How does a small protein hold on to a helical surface where greasy side chains lie among charged ones? It has to cover the hydrocarbon without stranding a charge away from water. That is the problem posed by our target, a DUF523 domain-containing protein, and we approach it with a 64-residue minibinder.

The target: MIVVSACLAGMDVRYDGSHCLDNRISELLENGKAVSVCPELLGGLLTPREPAEIIGGNGDDVLNGNARVITKSGKDVTEQFVEGAYLALKRVKELNANVVVLKENSPSCGSSKIYNGEFTGKKIDGSGVTAALLKKYGIKVFSEKNLSELLNTLDVCN

The starting binder: QERLLTPEEITRFSVRFVYRLAREQGIGIHSVTRSEAEAYAEEAPDDPERAADLRRARAFFAEQ

Computed backbone of the complex, before any changes:
Amino acid sequence: MIVVSACLAGMDVRYDGSHCLDNRISELLENGKAVSVCPELLGGLLTPREPAEIIGGNGDDVLNGNARVITKSGKDVTEQFVEGAYLALKRVKELNANVVVLKENSPSCGSSKIYNGEFTGKKIDGSGVTAALLKKYGIKVFSEKNLSELLNTLDVCN
Amino acid sequence: QERLLTPEEITRFSVRFVYRLAREQGIGIHSVTRSEAEAYAEEAPDDPERAADLRRARAFFAEQ
Repeated sequence: MIVVSACLAGMDVRYDGSHCLDNRISELLENGKAVSVCPELLGGLLTPREPAEIIGGNGDDVLNGNARVITKSGKDVTEQFVEGAYLALKRVKELNANVVVLKENSPSCGSSKIYNGEFTGKKIDGSGVTAALLKKYGIKVFSEKNLSELLNTLDVCN
Repeated sequence: QERLLTPEEITRFSVRFVYRLAREQGIGIHSVTRSEAEAYAEEAPDDPERAADLRRARAFFAEQ
């Protein structure tokens, strides 16, 4: 069982009310091989909502207490992001999943890239809060950018 | 009791409770020990914002 970001499943859960449908993810869901989550909604955020970025580092730095998640207007939503990450981890463990597919660049779900906290579209290397937590507990994190590697493994193992 | 809280324990009483403790102590949420959480629950002042979390944490430690 694979856990996936809900926006990749075509759910309108992104901050602006949009989705990032990925047909490969839709197929996994239709075949009963995936379940979707939205960590930001699990943490109590709404759709639509202001865009947010990590300020002071990456998702690991948030979990270590060294960075915060701030909305464009300056509202601190760090607690919501951390809570959502732990609730997502709980769901992953309940499903006995060891692999997730998360939306790249997200301050929660970014697997290898996140925005730099300036709200200018610039990116840095790093994980979002949920991605960082899942990695810390041994969960393999993929994104839509490297999903082909995961799918090739599944085809080989049957 | 120097063992770290498990993710299940953090979620069970309150992620918010443990996160705020960690932030006050300058450590990561995943580095909070059971004894630190117990001491914080016993010593934290009653605060309407944290009242439900504190009650839940105190009840948990009373059962151990």

Every structure and effect here comes from computational prediction, and none has been confirmed by experiment.

At the outset, the binder's first helix lies across target residues Thr78, Glu79, Val82, Glu83 and Tyr86, and the following loop meets target Leu63 and Asn64. Each step changes the incumbent, our best design so far.

We begin with P7Y/R16K/Y19R, whose predicted binding is far weaker than the incumbent's. In the first helix, binder Pro7 rests against target Tyr86, Leu89 and Tyr137, Arg16 against Glu79, and Tyr19 against Thr78, Glu79 and Val82. The variant cannot be placed reliably, so its contacts are unknown, though trading Tyr19's ring for a charge may cost hydrophobic cover.

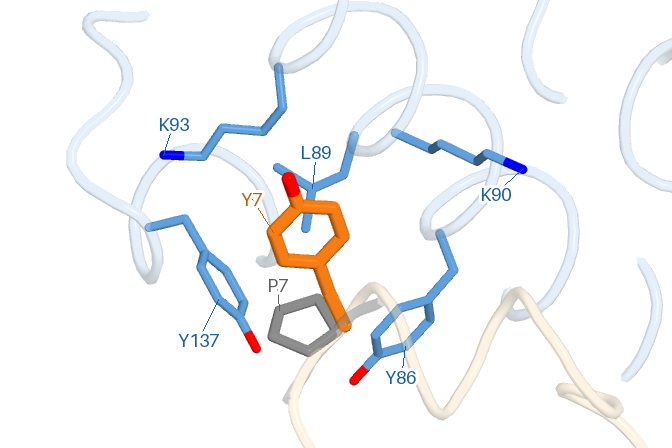
P7Y near target Tyr86, Leu89 and Tyr137, with the old side chain gray, the new one orange and target residues blue. The close-ups each come from a single predicted structure, whose polar contacts are dashed; some don't hold up in repeat predictions, and the text doesn't count them.

Introducing P7R/T11V/R16Q sharply lowers predicted affinity and leaves the binding mode uncertain. Binder Thr11 only grazes target Tyr86, Leu87 and Lys90, so valine has little to disturb. An arginine at position 7 would face nearby target lysines, perhaps unfavorably.

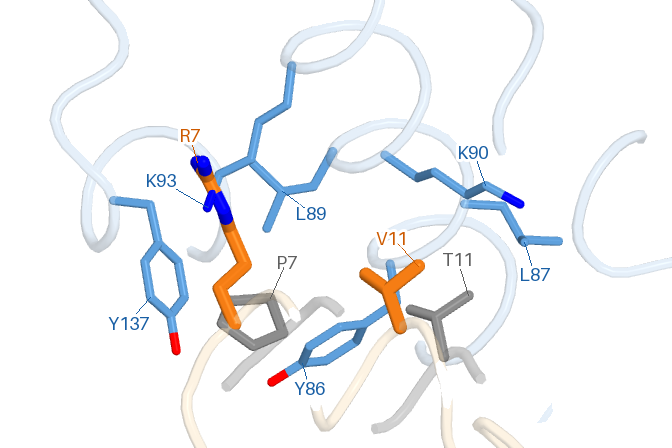
P7R/T11V laid onto the earlier pose, near target Tyr86, Leu87 and Lys90.

Next is P7I/E8Y/G28W, and the computed effect is strongly unfavorable. It removes binder Glu8's salt bridge to target Lys93 and puts a bulky ring at loop residue Gly28, beside target Leu63 and Asn64. With no dependable structure, we cannot apportion the blame.

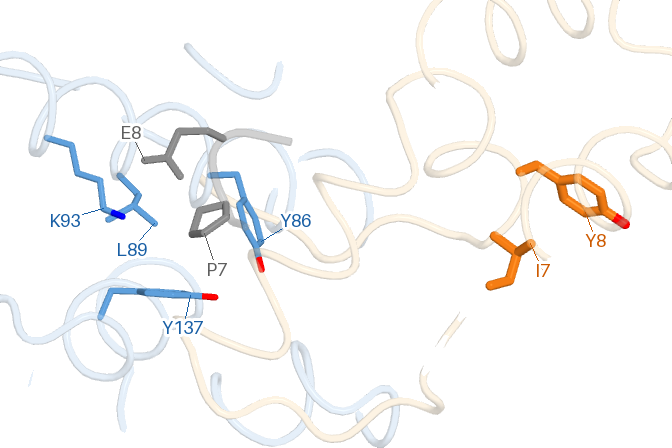
P7I/E8Y laid onto the earlier pose, near target Tyr86, Leu89 and Lys93.

It seems that Y19H/R23S/H30W is highly unfavorable to modelled binding. Binder Arg23 has no lasting contact here, but Tyr19 covers target Val82, and loop residue His30 touches target Leu63 and Lys136 and hydrogen-bonds to Asn64. A smaller ring at 19 or a larger one at 30 could explain why no clear complex emerges.

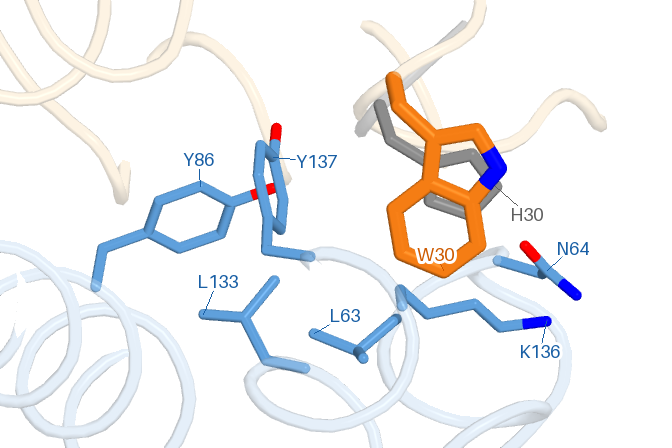
H30W among target Leu63, Asn64 and Lys136.

The E8A/R16Q/I29V complex is predicted to bind much less tightly, again without a settled geometry. The changes remove charges near target Lys93 and Glu79 and shorten binder Ile29. That loop residue lies against target Leu63 and Tyr86 and makes a backbone hydrogen bond with Leu63.

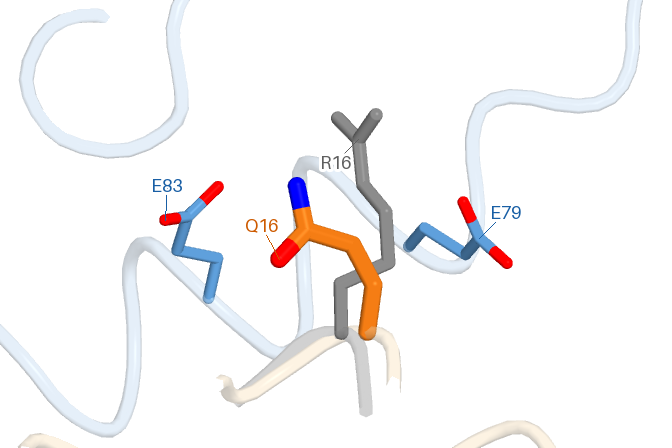
R16Q laid onto the earlier pose, near target Glu79 and Glu83.

Relative to the incumbent, T11S/V15M/R23Q/H30N makes the predicted interaction far weaker. Binder Val15 nestles among target Val82, Glu83 and Tyr86, where methionine may be too long. His30's contacts are also at stake, and the structure is too uncertain to say which matters.

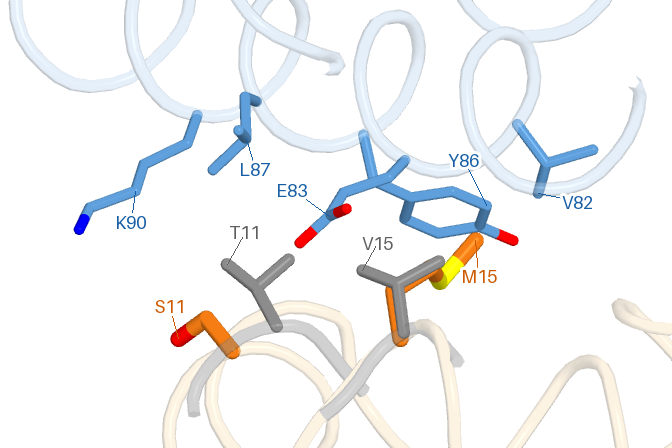
V15M/T11S laid onto the earlier pose, near target Val82, Tyr86 and Leu87.

For I10V/V15A/I29V, computed binding is weaker. Binder Val10 still touches target Tyr86, Ala15 keeps its neighbors, and both Ala15 and Arg16 gain backbone hydrogen bonds to target Glu83. Val29 keeps its backbone bond but no longer nestles against target Leu63. Each change trims hydrocarbon, so less buried surface is a plausible cause.

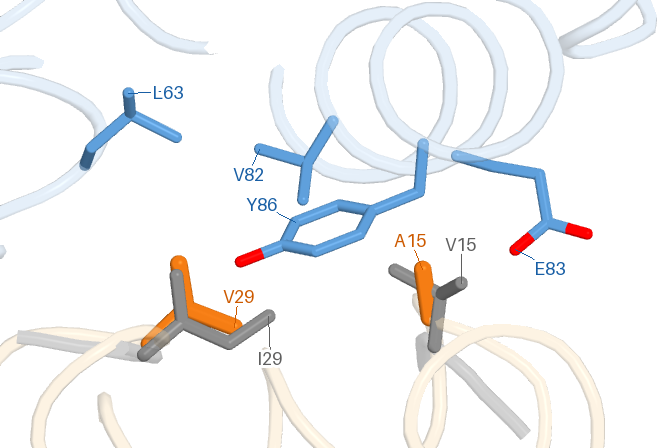
V15A/I29V near target Leu63, Val82, Glu83 and Tyr86.

Introducing E8D/T11L/G28A raises predicted affinity, and this variant becomes the incumbent. Binder Leu11 sits firmly against target Tyr86, Leu87 and Lys90, which threonine only brushed, and Ala28 settles against target Asn64. Asp8 gives up the Lys93 salt bridge and just reaches Lys90, while His30 loses its bond to Asn64. Added nonpolar contact probably outweighs these polar losses.

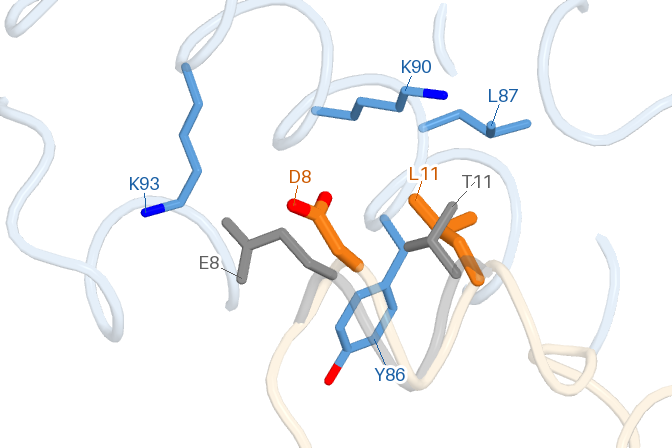
T11L/E8D near target Tyr86, Leu87, Lys90 and Lys93.

Now F13R/V15T/E24K/E63L: the computed effect is favorable, and we carry it forward. Binder Arg13 and Lys24 stay off the target, like their predecessors, and Thr15 keeps valine's neighbors. In the third helix, the binder's new Leu63 reaches target Lys90 and makes a backbone hydrogen bond to Lys93, where glutamate had no regular partner.

The binder also shifts. Pro7 leaves its patch, Asp8 meets target Leu87 and pairs with Lys90, and Arg12 hydrogen-bonds to the backbone of target Leu42. The gain may come from this reseating as a whole.

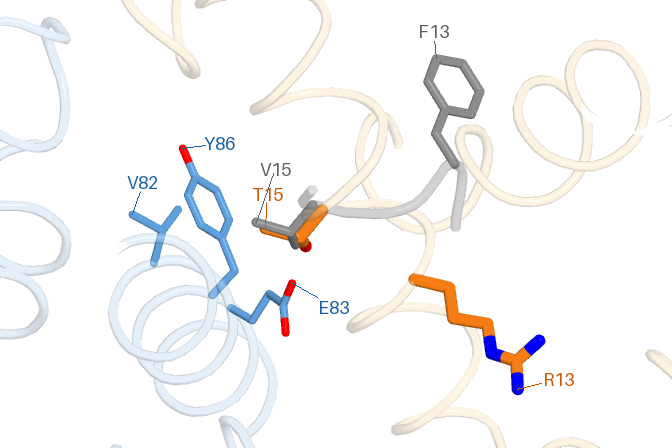
V15T/F13R with target Val82, Glu83 and Tyr86.

R12E/R16L/R23I/F60W appears very unfavorable to predicted binding, and yields no trustworthy complex. In the incumbent, binder Arg12 lies along target Glu83 and Leu87, Arg16 forms a salt bridge with Glu83, and Arg23 bonds to the backbone of Gly65. Third-helix Phe60 touches target Tyr86. The replacements for arginine cannot donate side-chain hydrogen bonds, and Glu12 may repel Glu83.

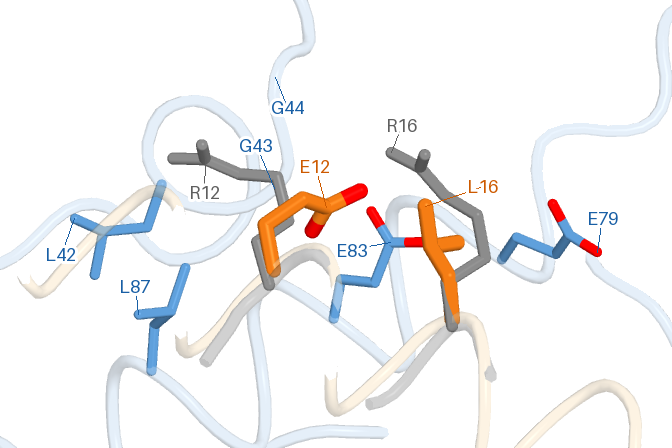
R12E/R16L laid onto the earlier pose, near target Leu42, Glu79 and Glu83.

The R16N/F60H/L63A complex is expected to bind far less tightly, and its arrangement is unresolved. Asparagine cannot replace the salt bridge to target Glu83, while histidine and alanine offer less hydrophobic surface to target Tyr86 and Lys90.

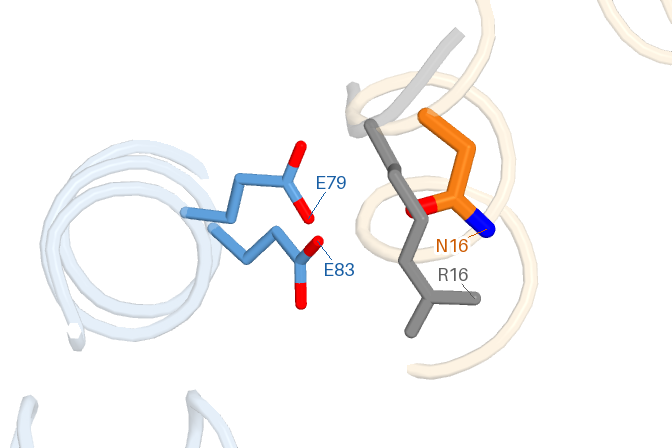
R16N laid onto the earlier pose, near target Glu79 and Glu83.

Compared with the incumbent, R12T/T15M/R16Y/R23S makes the modelled interaction much weaker. The same binder arginines disappear, this time for polar, neutral residues, and methionine may crowd position 15. No reliable placement results, which suggests that polarity alone may not replace arginine's reach and charge.

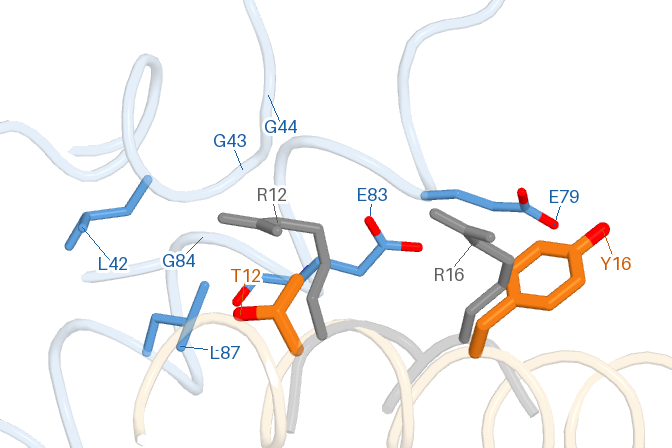
R12T/R16Y laid onto the earlier pose, near target Leu42, Glu83 and Leu87.

With E2D/S14G/S31D, predicted binding is stronger, and we have a new incumbent. None of these binder positions, 14 in the first helix and the others in loops, holds a contact with the target before or after. Binder Tyr19 regains its contact with target Thr78, but the contacts do not explain how these changes help.

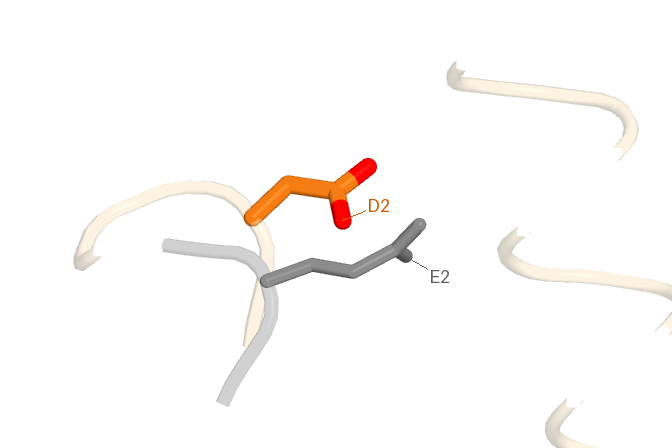
E2D, with no target residue close enough to draw.

Introducing T15M/I29L/F60Y/Q64E greatly reduces predicted affinity. Binder Met15 and Tyr60 keep their neighbors, but Leu29 loses the backbone bond to target Leu63 and merely skims Val82 and Tyr86. Terminal Glu64 loses glutamine's hydrogen bond to target Tyr137.

Binder His30 picks up contacts with target Leu63 and Asn64, yet Asp8 loses a salt bridge to target Arg91, Arg12 leaves Leu87, and Tyr19 leaves Thr78. The interface seems to loosen broadly.

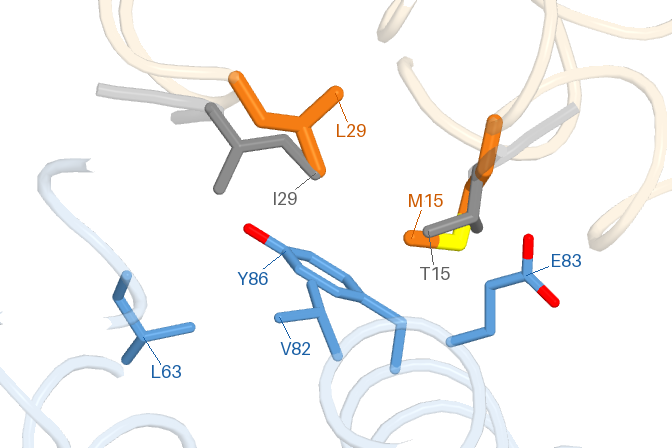
T15M/I29L near target Leu63, Val82, Glu83 and Tyr86.

For D8E/R12L/I29L, the computed effect is heavily unfavorable. Binder Glu8 keeps target Lys90 but loses Arg91 and approaches the like charge of Glu94. Leu12 still covers target Glu83 and Leu87 but lacks the bond to Leu42. Leu29 retains its backbone bond while losing side-chain contact with target Leu63.

Binder Arg16 gains a salt bridge to target Glu79 as Arg20 loosens there, and binder Leu63 gains a backbone bond to target Tyr137. These gains apparently fail to compensate.

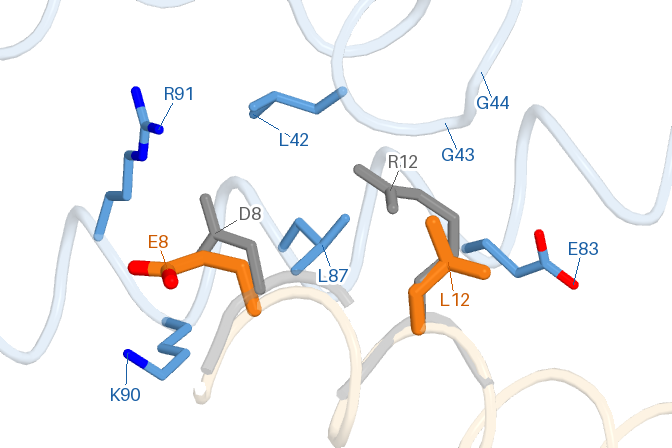
R12L/D8E near target Leu42, Glu83, Lys90 and Arg91.

It seems that D8N/R23I/I29V/F60L is deeply unfavorable to predicted binding, with no credible structure to inspect. It removes the binder's charge facing target Lys90 and Arg91, its hydrogen-bond donor to Gly65, and some of its cover over Leu63 and Tyr86.

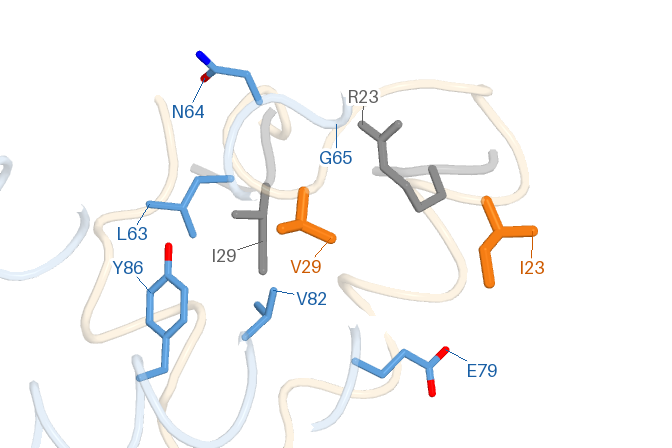
R23I/I29V laid onto the earlier pose, near target Leu63, Gly65 and Tyr86.

The best design overall therefore combines E8D/T11L/G28A, F13R/V15T/E24K/E63L and E2D/S14G/S31D. Its interface is modelled with confidence, and its predicted binding is far stronger than at the start.

The final binder: QDRLLTPDEILRRGTRFVYRLARKQGIAIHDVTRSEAEAYAEEAPDDPERAADLRRARAFFALQ

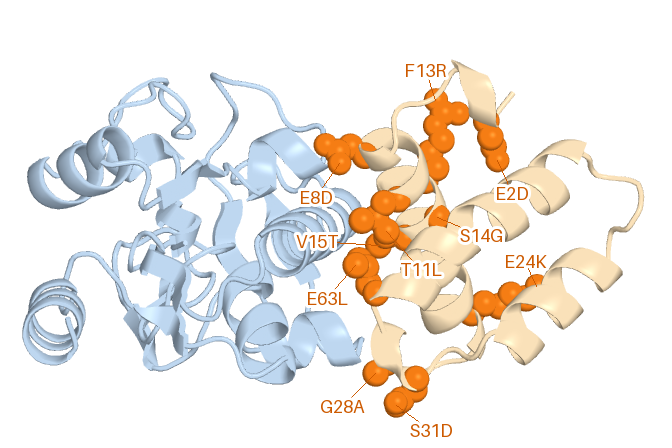
The final complex, with the target pale blue, the binder pale orange and side chains that differ from the start as orange spheres.

So what does this target want? Because the changes come in groups, each preference is an inference. The predictions favor a largely nonpolar core: binder Leu11 against target Leu87 and Lys90, a compact Thr15 amid Val82, Glu83 and Tyr86, and aromatic Tyr19 over Thr78 and Val82. Binder Ile29 bridges target Leu63 and Tyr86, with a small Ala28 beside it, while binder Phe60 and Leu63 extend the cover across target Tyr86, Leu89 and Lys90.

Around that core, they favor well-placed polar groups. A short acid at binder position 8 meets target Lys90 and Arg91, arginines at 16 and 20 meet Glu83 and Glu79, arginines at 12 and 23 reach the target's backbone, and Gln64 bonds to Tyr137. They argue against stripping away those arginines, lengthening position 15 to methionine, or reshaping Ile29, even to valine or leucine.